Q: This site on a DUF1801 domain-containing protein from uncultured Litoreibacter sp. mixes hydrophobic side chains, acidic groups and polar strand backbone. How can a nanobody cover the greasy parts while satisfying the polar ones?

The target is: MLDMTLTTLPAVFDDMPEAEAATLLEARDLIYAEAARLGVGPLEETLKWGQPSVVPPKKSGTTIRLGLLGGKAALFVHCQTTIIDQARELFGGVAEFSGNRALVLGGDPRATTHVICAALTYYQKR

The starting nanobody is: QVQLQESGGGLVQAGGSLRLSCTTSGLTLSKYYLSWFRQAPGEEREFVGAIVVLVDKTDYADSVKGRFTISRDNAKNTFYLQMNSLKTEDTAVYYCAARLIFILSFSEDDYYWGQGTQVTVSS

This is the structural model for those sequences.
């Protein structure tokens, strides 16, 4: 289970570039901000296969993993969701996506907010 | 500098067992997704299995589940592939590989690779 000191990544991640670690921490803060706005919680932070992960309640949403893709900070969602495909339809010109699982961070922040909100509410009626 | 070296390959009869070792230097095992791959002549390299030491979790390709087990010895900076109930189709060059656990990609360029060790299973 991830330590409650989430403003600093665990020591095993100290080889991560400082700028990308900062970007991931900003994304983590945004996940909590959006969860509060949406009334989703409590969130659980854990290591899924050693990767930092934020897990919403099972009836609300699906797990968001945080890490690097191609050297850049990225969010990773479950491969069976439609989240990335739908976000690509809306933001593919202003944000980078990979396959059906990843949003590369650093592009248009509306893409990031969209993916986070979609993951947090994935199993709720829309 | 990260280096990986396989050992323990060789010739074995079908139904037999063999244990491969991957000795590492320049890395701390708990920071890595530690993997075994194999490649038969004329085929693409295929995933065999992996261990994430940090959370003590293993994963295996369907073709080897129940027959192969991955373990480690942190003090020796070494991880292992125990291969049991070997079949002729397990004949391949076996590679160990390591990737930092925070890298989400499965691209071969994200791994450090060993040089490979031959395993030959005779009938």
């Amino acid at each position: 289970m991830l330590d409650m000191t989430l403003t600093t990544l665990p020591a095993v991640f100290d080889d991560m570039p400082e700028a990308e670690a900062a970007t991931l921490l900003e994304a983590r803060d945004l996940i909590y901000a959006e969860a509060a706005r949406l009334g989703v919680g409590p969130l659980e932070e854990t290591l899924k296969w050693g990767q930092p992960s934020v897990v919403p309640p099972k009836k609300s949403g699906t797990t968001i993993r945080l890490g690097l893709l191609g050297g850049k900070a990225a969010l990773f969602v479950h491969c069976q969701t439609t989240i990335i495909d739908q976000a690509r339809e809306l933001f593919g010109g202003v944000a980078e996506f990979s396959g059906n699982r990843a949003l590369v961070l650093g592009g248009d922040p509306r893409a990031t907010t969209h993916v986070i909100c979609a993951a947090l509410t994935y199993y709720q009626k829309r | 500098q990260v280096q990986l070296q396989e050992s323990g390959g060789g010739l074995v009869q079908a139904g037999g067992s063999l244990r491969l070792s991957c000795t590492t230097s320049g890395l701390t095992l708990s920071k890595y997704y530690l993997s075994w791959f194999r490649q038969a002549p004329g085929e693409e390299r295929e995933f065999v299995g992996a261990i994430v030491v940090l959370v003590d979790k293993t994963d295996y390709a369907d073709s080897v589940k129940g027959r192969f087990t991955i373990s480690r010895d942190n003090a020796k900076n070494t991880f292992y592939l125990q291969m049991n109930s070997l079949k002729t189709e397990d004949t391949a060059v076996y590679y160990c590989a390591a990737r930092l656990i925070f890298i989400l990609s499965f691209s071969e360029d994200d791994y450090y690779w060993g040089q490979g060790t031959q395993v030959t299973v005779s009938s």

A: Initially, binder F102 and L104 in CDR3 lie against hydrophobic residues and form backbone hydrogen bonds with target L68. CDR2 gathers around target W49, while binder K31 in CDR1 forms salt bridges with target D14 and D15. Numbering is sequential along each chain, not an antibody scheme. All structures and binding effects here are computed, not measured.

Q: Call the best design so far the reference, with each step editing it. What does F102Y do?

A: Predicted affinity rises, making this the reference. The ring keeps its contacts with target D15, M16 and L68, trades F13 for V12, and adds a hydrogen bond to D15. The new hydroxyl plausibly suits this acidic rim. The pose also shifts, bringing binder R99 and F106 onto target W49, so the gain may have several sources.

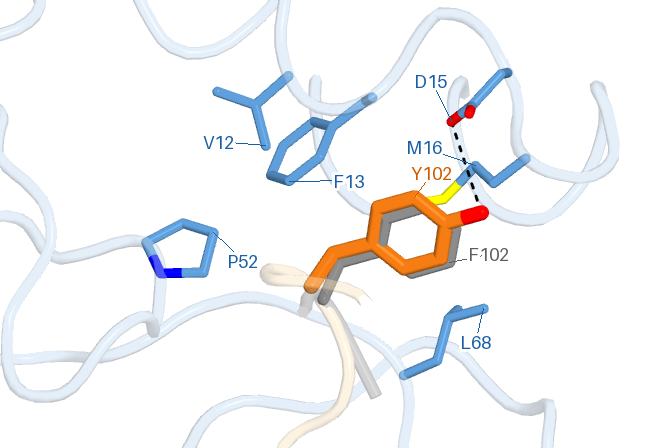
F102Y near target V12, D15, M16 and L68, with the old side chain gray, the new one orange and target residues blue. The close-ups each come from a single predicted structure, whose polar contacts are dashed; only those that persist from model to model count as bonds in the text.

Q: What about V55T in CDR2?

A: Predicted affinity is about level, and the reference stays. Valine touches target M4 and L47, whereas the similarly shaped threonine touches only L47. The M4 contact seems to matter little.

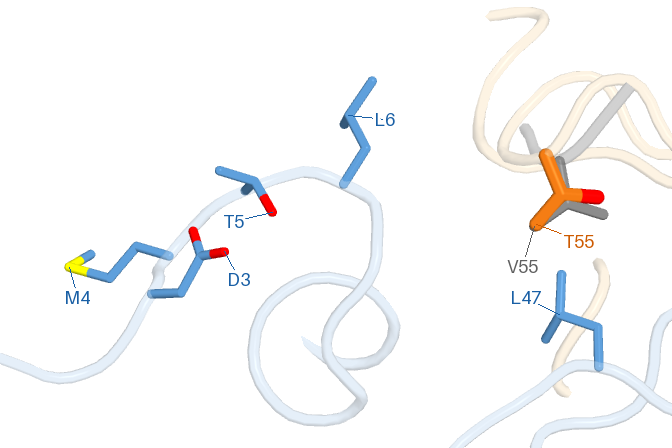
V55T with target M4 and L47.

Q: And L54I+Y102F+I103P?

A: Predicted affinity falls sharply. In the reference, binder L54 rests against target L47, Y102 bonds to target D15, and the I103 backbone bonds to target Q51. The variant has no reliable pose to compare. Losing the hydroxyl may hurt, as may proline's constraint on the loop, but neither is isolated here.

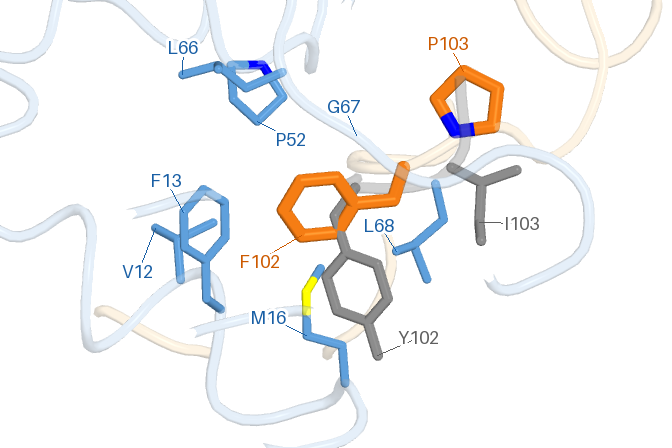
Y102F+I103P near target V12, M16 and L68.

Q: How does V55N+D56Q+I101Y fare?

A: It lowers predicted affinity. Binder N55 only grazes target L47, and position 56 has no lasting contact either way. Binder Y101 keeps target V12 but exchanges L47 for G50, while its neighbour Y102 loses target V12 and the D15 hydrogen bond. The larger ring may disturb that neighbour, though weaker CDR2 packing could also contribute.

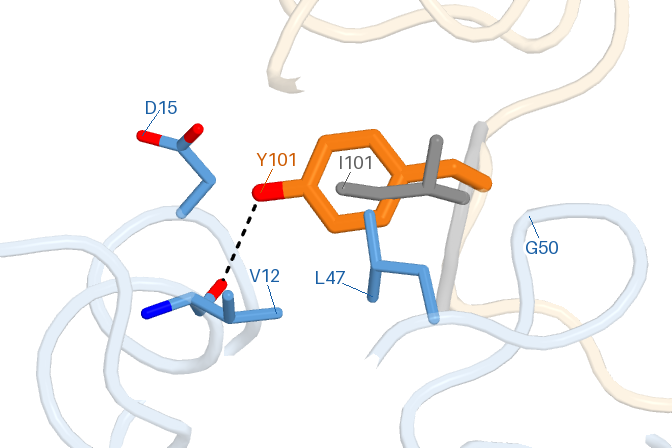
I101Y among target V12, D15, L47 and G50.

Q: What follows from K31T+K57W+Y102F?

A: A large fall in predicted affinity, with no dependable pose. Threonine cannot replace binder K31's salt bridges to target D14 and D15, and phenylalanine lacks the hydroxyl offered to D15, so the acidic patch probably loses partners. K57W also adds bulk where the binder has no consistent contact.

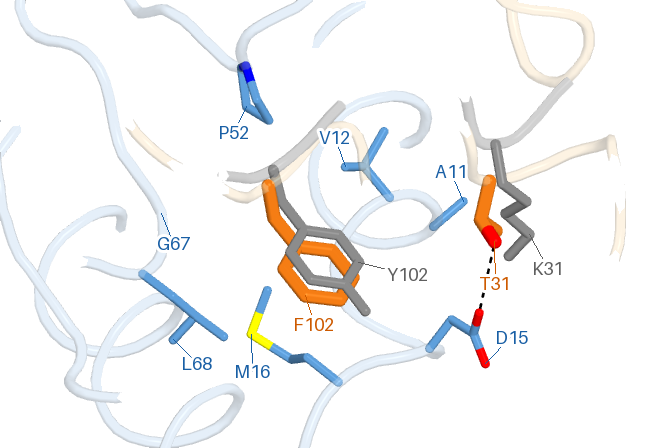
K31T+Y102F beside target V12, D15 and M16.

Q: What happens with L54V+D59L+I101V?

A: Predicted affinity falls steeply, and the binder's placement becomes uncertain. In the reference, binder L54 and I101 both touch target L47, with I101 also reaching V12, and valines may be too short for that. D59L removes a charge at the fringe of target W49, so the cause remains open.

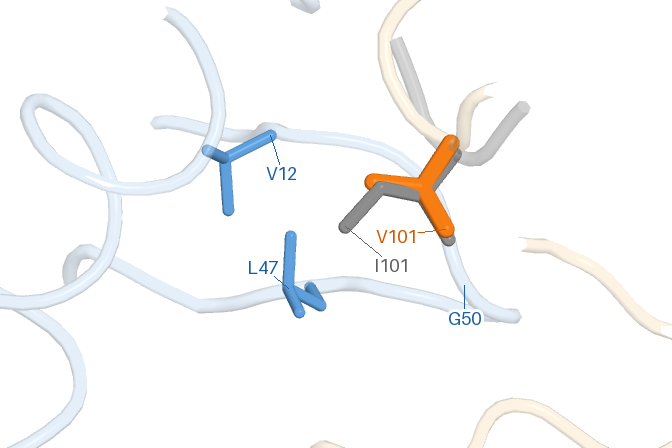
I101V with target V12, L47 and G50.

Q: And I101M alone?

A: Predicted affinity hardly moves, so the reference keeps isoleucine. Methionine holds target V12 and gives up L47, suggesting that a flexible hydrophobic chain is an adequate substitute.

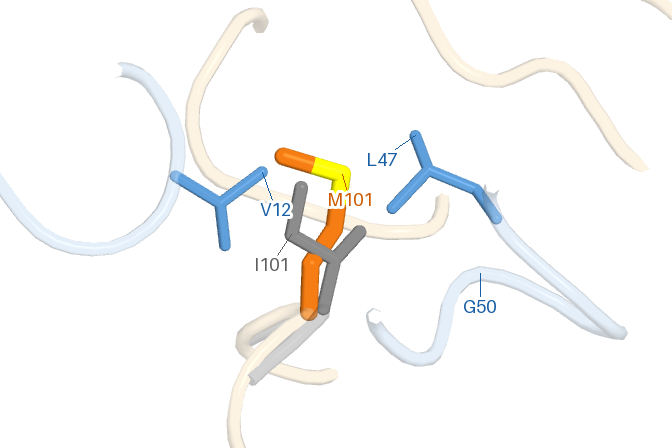
I101M near target V12, L47 and G50.

Q: What does Y102F+I103S+F106P do?

A: It brings a large fall in predicted affinity. No trustworthy pose emerges, but the edits remove the hydroxyl facing target D15 and the binder F106 ring lying against target W49 and Q51. Serine could in principle keep binder I103's backbone bond to Q51, though it and the proline may reshape the loop.

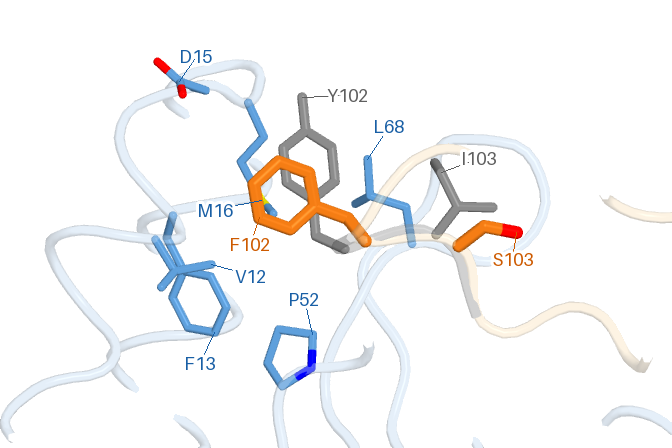
Y102F+I103S near target D15, M16 and L68.

Q: How about Y33F+L100K+D110Y?

A: Predicted affinity rises, and all three edits enter the reference. Binder L100 has no stable contact, but K100 forms a salt bridge with target D15. Binder F33 covers target W49 and G50 as tyrosine does, and Y110 newly brushes target G70. Elsewhere, binder V52 gains target L47 and R99 bonds to the target G50 backbone, while Y102 loses its packing against D15. Charge pairing is an appealing explanation, although this step does not isolate it.

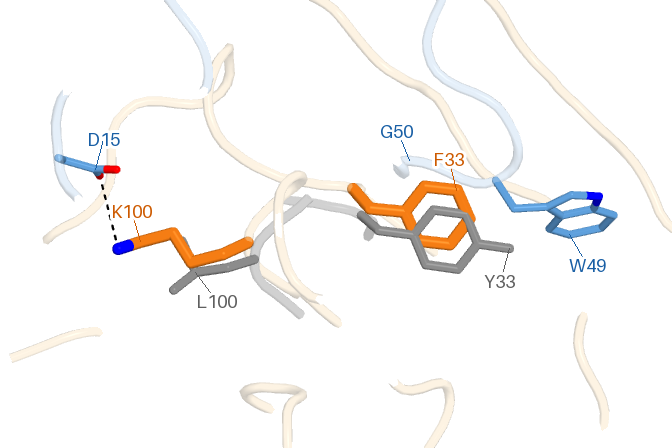
Y33F+L100K with target D15, W49 and G50.

Q: What comes of F33V+L104Y+S105A?

A: Predicted affinity falls a long way, leaving no credible pose. Binder L104 normally nestles among target Q51, R65, L66, G67, L68, A74 and F76, where tyrosine may be too large. F33V also takes a ring away from target W49, while S105A changes a residue that only skims target Q51.

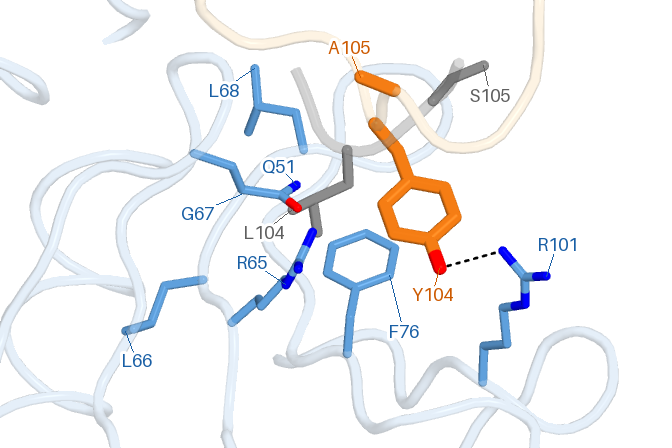
L104Y+S105A among target Q51, R65, L68 and F76.

Q: And the single edit I101L?

A: Here predicted affinity falls. Leucine touches target G50 instead of V12, binder V52 loses target L47, and binder R99 loses its bond to G50. Moving the side chain's branch point appears to unsettle nearby contacts in this background.

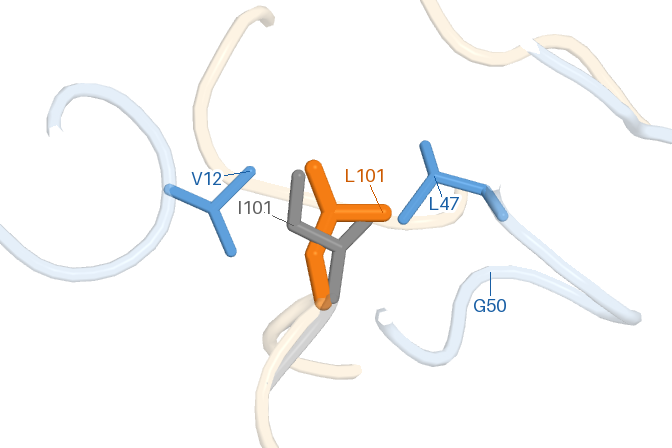
I101L beside target V12, L47 and G50.

Q: What about F33S+I103P+L104I?

A: The fall in predicted affinity is large, and the new contacts cannot be placed reliably. Serine lacks the ring that covers target W49. Proline and the differently branched isoleucine alter the binder segment whose backbone bonds to target Q51 and L68. Any of these could be responsible.

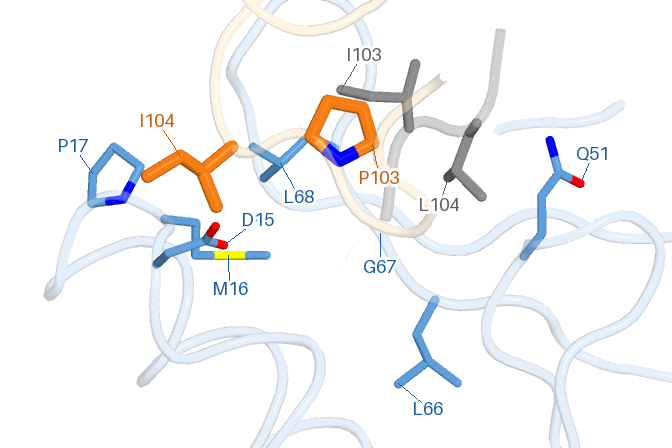
I103P+L104I laid onto the reference pose, near target Q51, L66 and L68.

Q: What does D109E do?

A: Predicted affinity falls, although neither side chain makes a lasting target contact. The pose shifts: binder V52 moves from target L47 to W49, binder K31 and L54 gain target V12, and binder F33 and F47 lose target G50 and W49 respectively. The contacts do not explain why one extra methylene causes this.

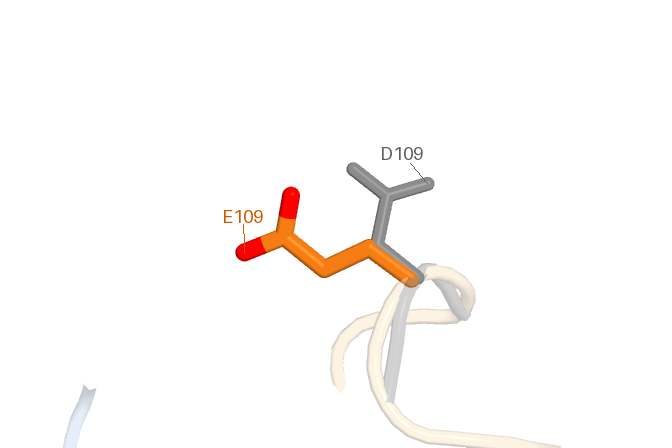
D109E with the old binder laid onto the new pose and no target residue close enough to draw.

Q: And K100V+I101T+Y102F?

A: Predicted affinity falls heavily, with no convincing pose. Valine cannot form the salt bridge to target D15, threonine offers less hydrophobic surface to target V12, and the ring beside target F13, M16 and L68 loses its hydroxyl. Their separate costs are unknown.

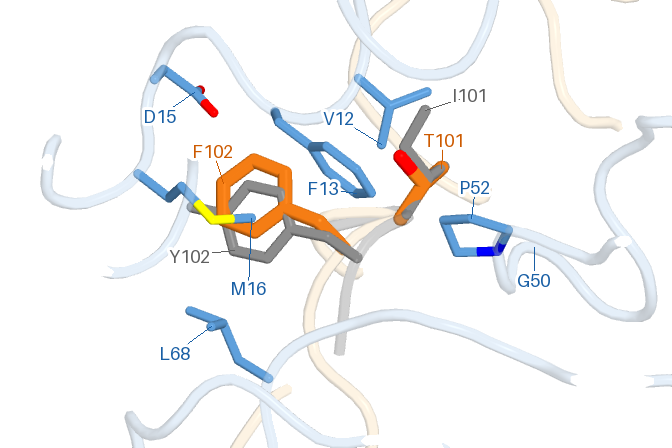
I101T+Y102F laid onto the reference pose, near target V12, D15 and M16.

Q: How does I101Y+Y102K+L104F turn out?

A: Predicted affinity falls far below the reference, and the pose is unresolved. Lysine brings charge to where a ring meets target M16 and L68. Larger rings also replace binder I101, by target V12, and the closely surrounded binder L104. Both crowding and chemical mismatch are plausible.

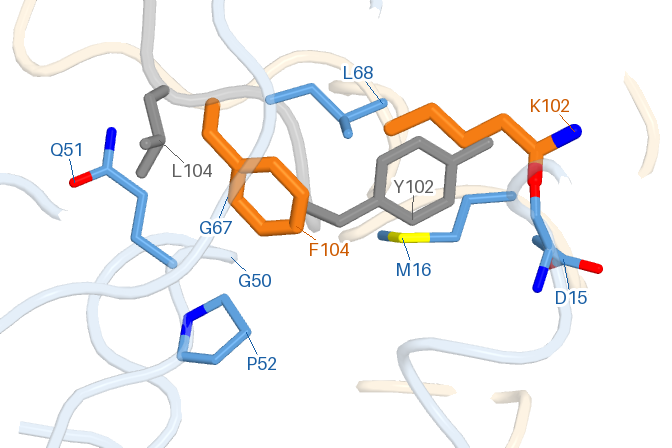
Y102K+L104F near target D15, M16, Q51 and L68.

Q: What happens with V52T+I101L+D109E?

A: Predicted affinity rises greatly, and this becomes the reference. Binder T52 keeps valine's contact with target L47, L101 holds target V12 while adding G50, and E109 still has no regular partner. Binder Y102 regains packing against target D15, while K31 loses its bridge to target D14. Since I101L and D109E each lower predicted affinity alone, the edits appear to depend on one another. V52T has no test by itself, and these modest contact changes do not explain the size of the gain.

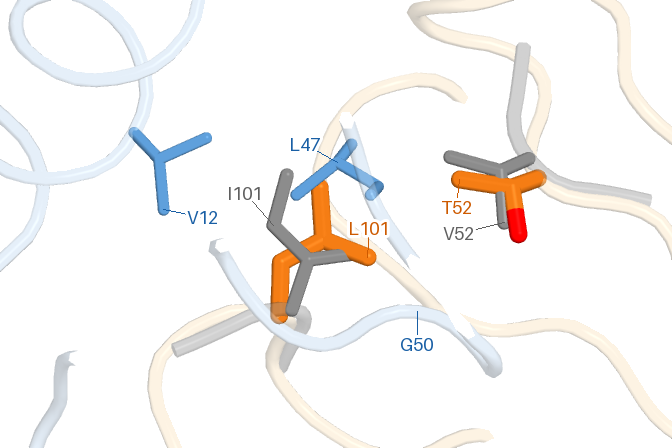
V52T+I101L with target V12, L47 and G50.

Q: Which design is best overall?

A: The one carrying Y33F+V52T+L100K+I101L+F102Y+D109E+D110Y. Its predicted affinity is far above that of the start, and its interface is modelled with confidence.

Its sequence is: QVQLQESGGGLVQAGGSLRLSCTTSGLTLSKYFLSWFRQAPGEEREFVGAITVLVDKTDYADSVKGRFTISRDNAKNTFYLQMNSLKTEDTAVYYCAARKLYILSFSEEYYYWGQGTQVTVSS

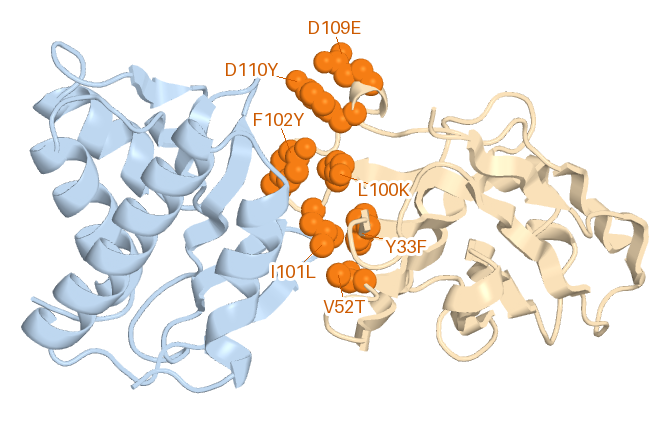
The final complex, with the target pale blue, the binder pale orange and side chains that differ from the start as orange spheres.

Q: So what does this target want from a binder?

A: The predictions favor a CDR3 whose backbone at 102 to 104 bonds to target Q51 and L68. Along it, they favor tyrosine at 102, between target D15 and hydrophobic M16 and L68, and leucine at 104, against target A74 and F76. Binder lysines at 31 and 100 pair with target D15. Binder rings at 33, 47 and 106 surround target W49, with binder R99 bonding to the backbone there. Binder T52, L54 and V55 cover target L47, and position 101 suits a nonaromatic hydrophobic chain that reaches target V12, the best choice depending on the other edits.

The predictions disfavor combinations that put proline into CDR3, replace binder L104, remove the ring at 33 or give up Y102, though those steps cannot assign individual blame. They also caution against assuming that conservative edits are harmless or that their effects add up.